# Designing a nanobody against thioredoxin

The target is thioredoxin from Gammaproteobacteria: MSQIESLQGKEVTVLFGTWCHDSEREVPRLFKLLDQSEVDLQNLTLFAVDRKKTDPDGFAARLELQYTPTIIVSEGGQEIARIIERPLEGLATDLQSQLSP

The starting nanobody, numbered sequentially along its chain: EVQLVESGGGLVQAGDSLRLSCTASGRTDDILATAWFRQAPGKEREFVSVIYSFFGYTDYADSVRGRFSISADSAKNTVYLQMNSLKPEDTAVYYCAVNTSGRLKRNYSPGDFDHWGQGTQVTVSS

All structures here are computer models, and every effect on binding is predicted from them rather than measured.

## 1. Gly102

The first candidate mutates glycine 102 to serine in the binder's CDR3 loop. The glycine forms a backbone hydrogen bond with target Ala48. Would you keep this candidate or drop it?

Drop it; predicted binding suffers. Serine preserves the bond, but the binder's Lys105 loses contact with target Thr45. Even a small side chain may disturb the way this loop lies along the target's strand.

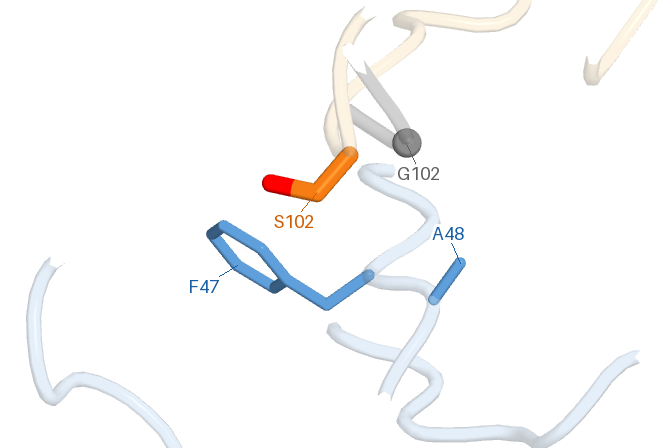
Glycine 102 to serine beside target Phe47 and Ala48, with the old residue gray, the new one orange and the target blue. Dashes in these pictures mark polar contacts in a single prediction; a bond that most other predictions lack is treated as absent in the text.

## 2. Leu104 and Ser109

Two CDR3 mutations come together: leucine 104 to proline and serine 109 to proline. Leu104 pairs its backbone with that of target Leu46, while Ser109 has no consistent contact. Do they hurt or help?

They hurt predicted binding badly, and no reliable docking emerges. Proline lacks the backbone NH used in strand pairing, which makes position 104 a plausible cause, though either mutation could contribute.

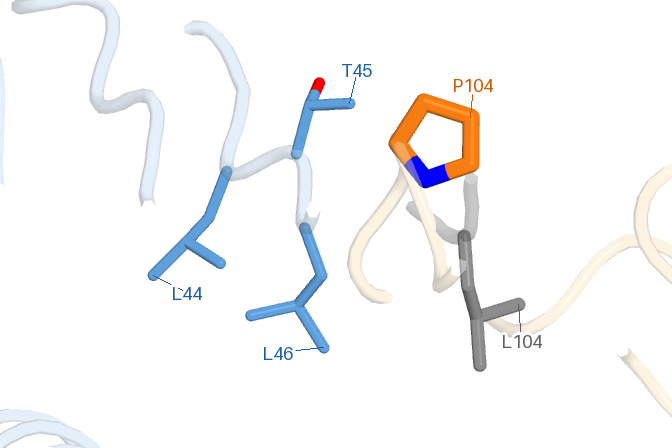
Leucine 104 to proline, overlaid on the template's pose near target Leu44, Thr45 and Leu46.

## 3. Phe55 and Gly102

This candidate combines phenylalanine 55 to tyrosine, in CDR2, with glycine 102 to valine. Phe55 rests against target Phe16, Glu24, Val27 and Pro28, and Gly102 bonds to Ala48. Does the pair hurt binding?

Yes, severely in the prediction, which leaves the binder's placement uncertain. The added hydroxyl may fit poorly in a largely nonpolar site, or the branched valine may strain CDR3.

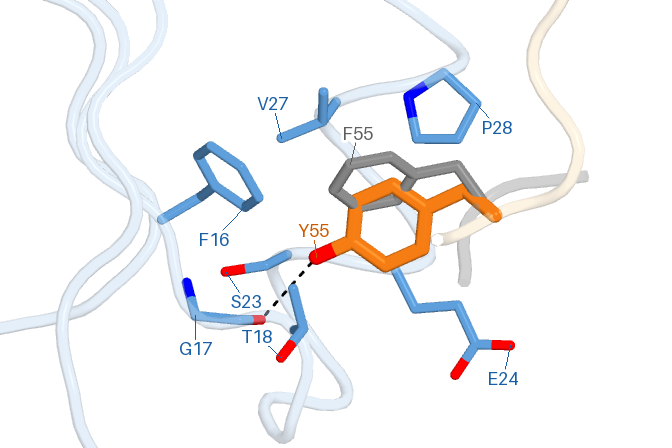
Phenylalanine 55 to tyrosine among target Phe16, Glu24, Val27 and Pro28.

## 4. Tyr52

In CDR2, the mutation is tyrosine 52 to isoleucine. The tyrosine lies against target Phe31 and Leu46. Is this one to keep or to drop?

Keep it; predicted binding improves, and this becomes the template. Ile52 only grazes Leu46, but its neighbors gain: Phe54 reaches target Gly17 and Ser23, and Phe55 reaches Leu46. Removing the bulky ring probably lets the loop settle closer.

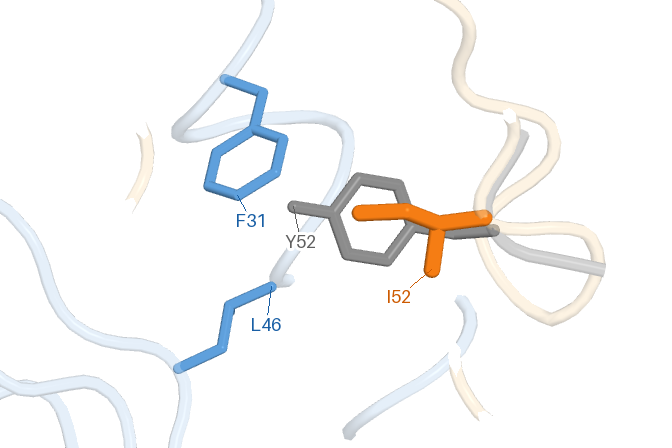
Tyrosine 52 to isoleucine near target Phe31 and Leu46.

## 5. Tyr57 and Gly102

Next come tyrosine 57 to phenylalanine, in CDR2, and glycine 102 to arginine. Tyr57 touches target Phe31 and hydrogen-bonds to Asp35, while Gly102 pairs with Ala48. Will they hurt or help?

They hurt in the model. Phe57 keeps Phe31 but gives up the hydrogen bond. Arg102 retains its backbone bond and packs against target Ala48 and Pro56, yet the binder's Phe55 and Leu104 both lose their packing on Leu46. The missing hydroxyl or a displaced CDR3 could be responsible.

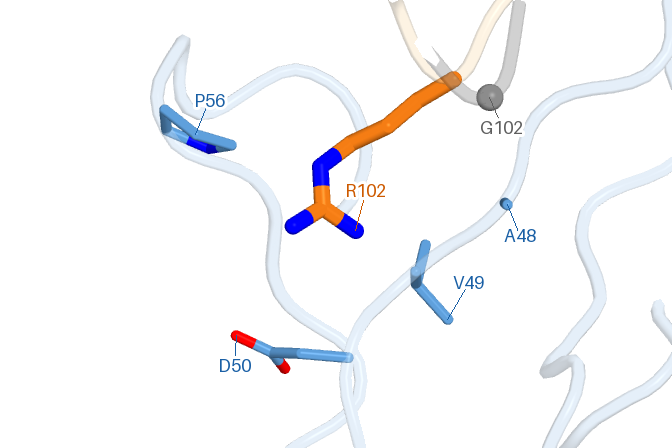
Glycine 102 to arginine near target Ala48, Asp50 and Pro56.

## 6. Ile52

The mutation isoleucine 52 to valine shortens a side chain that just brushes target Leu46. Does it hurt binding?

Yes, predicted binding weakens. Val52 makes no lasting contact, and the binder's Arg106 loses target Leu34. Isoleucine may be about the right size, long enough to reach the surface without crowding it.

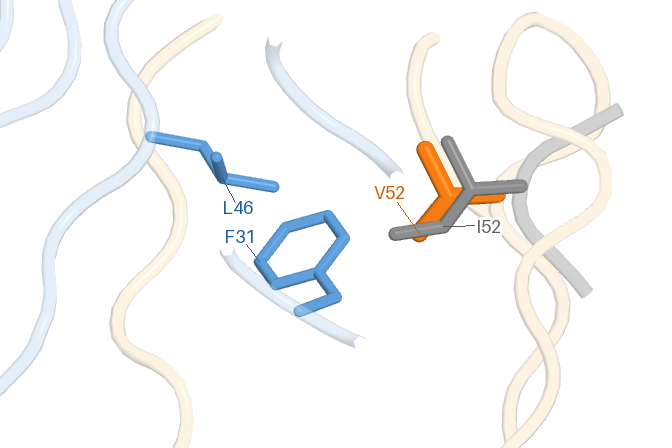
Isoleucine 52 to valine near target Phe31 and Leu46.

## 7. Gly102 and Leu104

This candidate carries glycine 102 to aspartate and leucine 104 to valine. The original residues form backbone bonds with target Ala48 and Leu46, respectively, and in this template Leu104 also packs against Leu46. Would you keep it?

Drop it; predicted binding suffers greatly. Both backbone bonds survive, but Val104 no longer packs against Leu46, and the binder's Phe55 trades Leu46 for Phe31. Lost packing or the new charge might explain the decline.

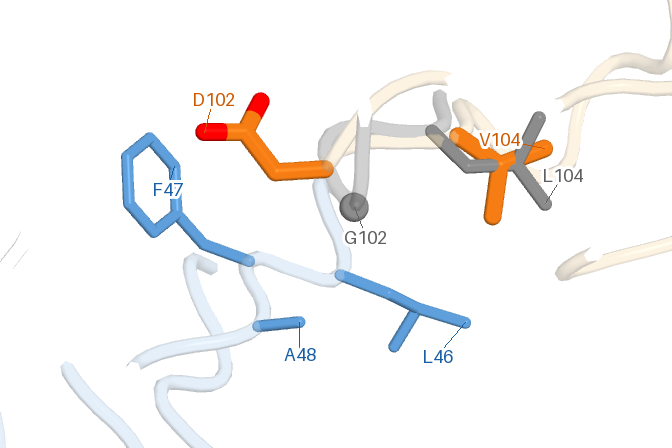
Glycine 102 to aspartate and leucine 104 to valine along target Leu46, Phe47 and Ala48.

## 8. Phe55 and Arg103

Here the mutations are phenylalanine 55 to histidine and arginine 103 to asparagine. Phe55 covers target Phe16, Glu24, Val27, Pro28 and Leu46. Arg103, in CDR3, lies on target Phe47 and forms a salt bridge with target Asp55. Do they hurt or help?

They are predicted to hurt a great deal, and the model finds no convincing arrangement. Histidine is more polar than phenylalanine and asparagine cannot make the salt bridge, so both may contribute.

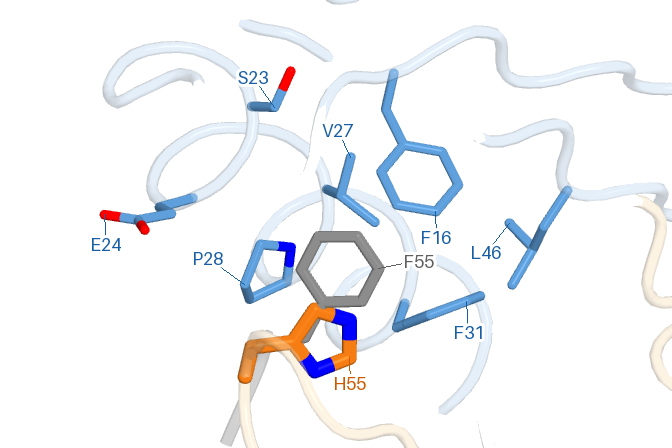
Phenylalanine 55 to histidine among target Phe16, Val27, Pro28 and Leu46.

## 9. Ile52 and Arg103

Now isoleucine 52 to phenylalanine accompanies arginine 103 to glutamate. Ile52 lightly touches target Leu46, and Arg103 engages target Phe47 and Asp55. Does this candidate hurt binding?

Yes, the predicted loss is large. Phe52 packs against Leu46, but the binder's Phe55 and Leu104 stop doing so. Glu103 touches Thr45 and Phe47 without a salt bridge. A negative charge near the target's aspartates is a likely liability, and the ring at 52 may add crowding.

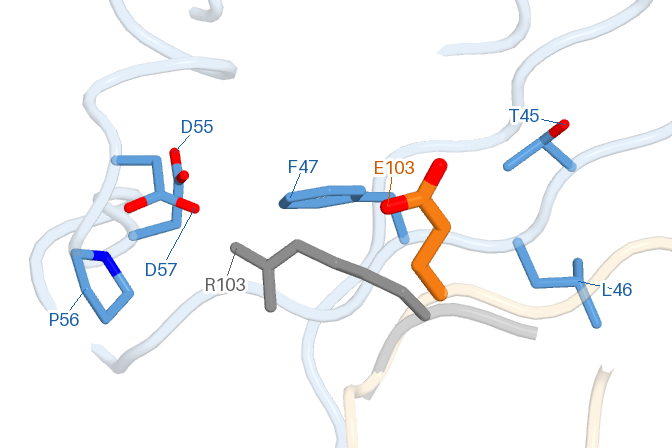
Arginine 103 to glutamate near target Thr45, Phe47, Asp55 and Asp57.

## 10. Gly102

This time glycine 102 to aspartate comes alone, at the residue whose backbone bonds to target Ala48. Keep it or drop it?

Drop it; predicted binding falls sharply. Asp102 holds the bond and adds contact with target Phe47, but the binder's Leu104 loses its packing on Leu46 and Arg106 loses Leu34. Aspartate alone thus suffices for a large loss, leaving the role of valine in candidate 7 unresolved. This position seems to favor having no side chain, with a negative one especially costly.

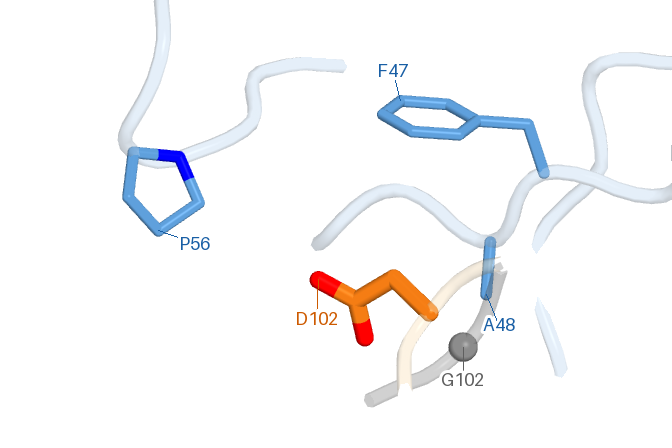
Glycine 102 to aspartate beside target Phe47, Ala48 and Pro56.

## 11. Leu32 and Phe55

This candidate joins leucine 32 to valine, in CDR1, with phenylalanine 55 to methionine. Both original residues touch target Phe16, and Phe55 also spans Glu24, Val27, Pro28 and Leu46. Do the mutations hurt or help?

They hurt, according to the model. Val32 only skims Phe16 and Ala48, while Met55 contacts Val27, Pro28 and Phe31 but leaves Phe16. Thinner coverage of Phe16, from either mutation or both, may be the reason.

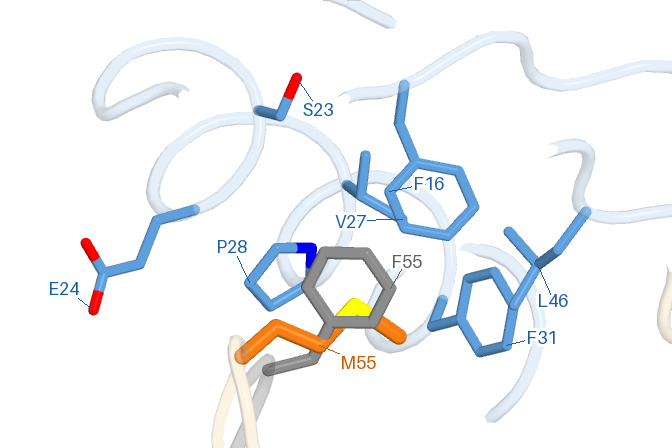
Phenylalanine 55 to methionine among target Phe16, Val27, Pro28 and Phe31.

## 12. Phe55 and Tyr57

The next mutations are phenylalanine 55 to tryptophan and tyrosine 57 to proline. Phe55 fills the site between target Phe16 and the helix bearing Val27 and Pro28. Tyr57 touches Phe31 and hydrogen-bonds to Asp35. Does the pair hurt binding?

No, it is predicted to help, and this becomes the template. The binder shifts, and Trp55 contacts target Phe16, Thr18, Ser23, Glu24, Val27 and Pro28, with a hydrogen bond to Thr18's backbone. Pro57 lies against Val27, Pro28 and Phe31.

The binder's Phe54 loses its contacts, but Ile52 now packs against Phe16 and Leu46, and Leu32 reaches Ala48. A broader ring and a compact proline probably fit the helix better, though their separate contributions are unknown.

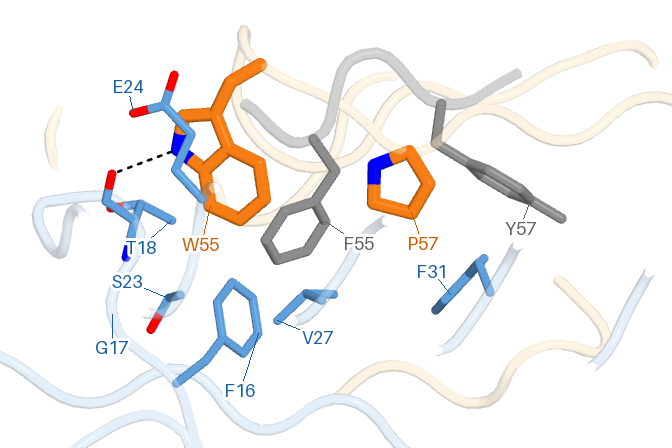
Phenylalanine 55 to tryptophan and tyrosine 57 to proline near target Phe16, Thr18, Val27 and Phe31.

## 13. Leu32 and Arg106

This candidate has leucine 32 to methionine and, in CDR3, arginine 106 to proline. Leu32 contacts target Phe16, Leu46 and Ala48. Arg106 packs against Phe31 and Leu44, forms a salt bridge with Asp35 and pairs with Leu44's backbone. Would you keep or drop it?

Drop it; predicted binding is far weaker. Met32 retains leucine's contacts, whereas Pro106 keeps only the packing on Leu44. The binder's Pro57 also loses Val27 and Pro28. The missing salt bridge and backbone bond point toward Pro106, although it is not tested alone.

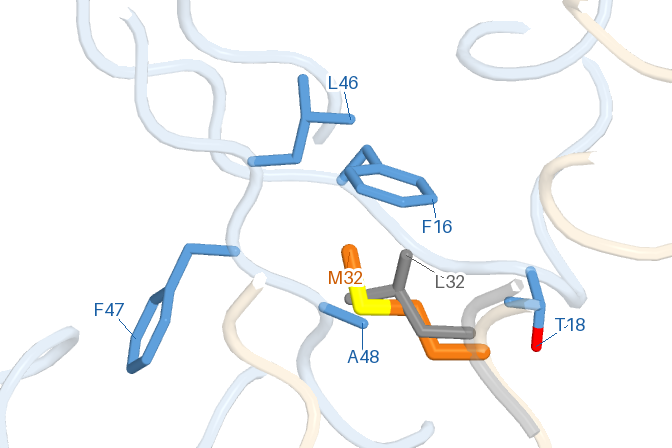
Leucine 32 to methionine near target Phe16, Leu46 and Ala48.

## 14. Leu104

The mutation is leucine 104 to histidine. In this template, Leu104's only steady contact is its backbone bond with target Leu46. Does histidine hurt or help?

It hurts predicted binding heavily. Yet His104 keeps the bond and adds packing on Leu46, and the binder's Asp59 no longer sits close to the like-charged target Asp35. These contacts do not explain the loss.

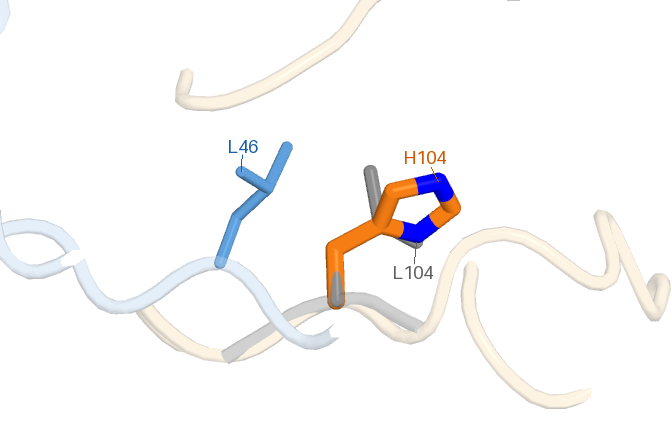
Leucine 104 to histidine beside target Leu46.

## 15. Ser53

In CDR2, serine 53 to alanine alters a residue resting against target Thr18. Does it hurt binding?

No, predicted binding is essentially unchanged, and the template stays as it is. Ala53 makes the same contact, suggesting that the hydroxyl contributes little.

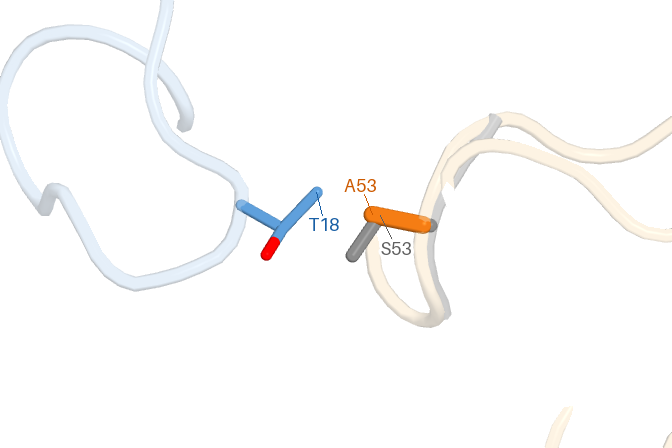
Serine 53 to alanine beside target Thr18.

## 16. Leu104

This candidate mutates leucine 104 to tyrosine, again at the backbone pairing with target Leu46. Would you keep it or drop it?

Drop it; predicted binding declines steeply. As with histidine, the bond persists and the binder's Asp59 parts from target Asp35, so the contacts offer no clear cause. Leucine may support the loop's shape in a way these rings cannot.

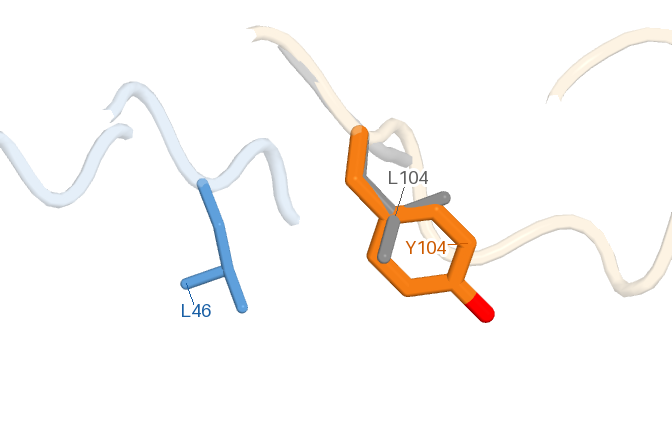
Leucine 104 to tyrosine beside target Leu46.

## The resulting design

Candidate 12 is the best overall, carrying tyrosine 52 to isoleucine, phenylalanine 55 to tryptophan and tyrosine 57 to proline. Its interface is modeled with confidence, and its predicted binding is far better than that of the starting nanobody.

Its sequence is: EVQLVESGGGLVQAGDSLRLSCTASGRTDDILATAWFRQAPGKEREFVSVIISFWGPTDYADSVRGRFSISADSAKNTVYLQMNSLKPEDTAVYYCAVNTSGRLKRNYSPGDFDHWGQGTQVTVSS

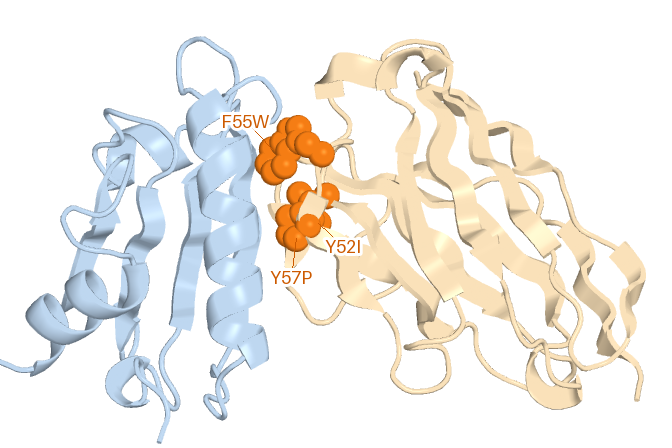
The final complex, with the target pale blue, the binder pale orange and the mutated side chains as orange spheres.

## What this target favors

The predictions favor a CDR3 that pairs with the target's strand, with binder Gly102, Leu104 and Arg106 bonding to the backbones of Ala48, Leu46 and Leu44. They favor glycine at 102, leucine at 104, arginine at 103 over target Phe47, and arginine at 106 opposite target Asp35. The evidence for the arginines comes only from paired mutations.

Next to that strand, the models favor nonpolar coverage of target Phe16, Val27, Pro28, Phe31 and Leu46. Binder Leu32 and the medium-sized Ile52 supply part of it, and the broad Trp55, together with Pro57, covers the helix. Position 53 accepts serine or alanine.

The predictions argue against adding a side chain at 102, especially aspartate, against histidine or tyrosine at 104, and against shortening 52 to valine. Less directly, they caution against a negative charge at 103 and against proline at 104 or 106, where the backbone needs to pair with the target.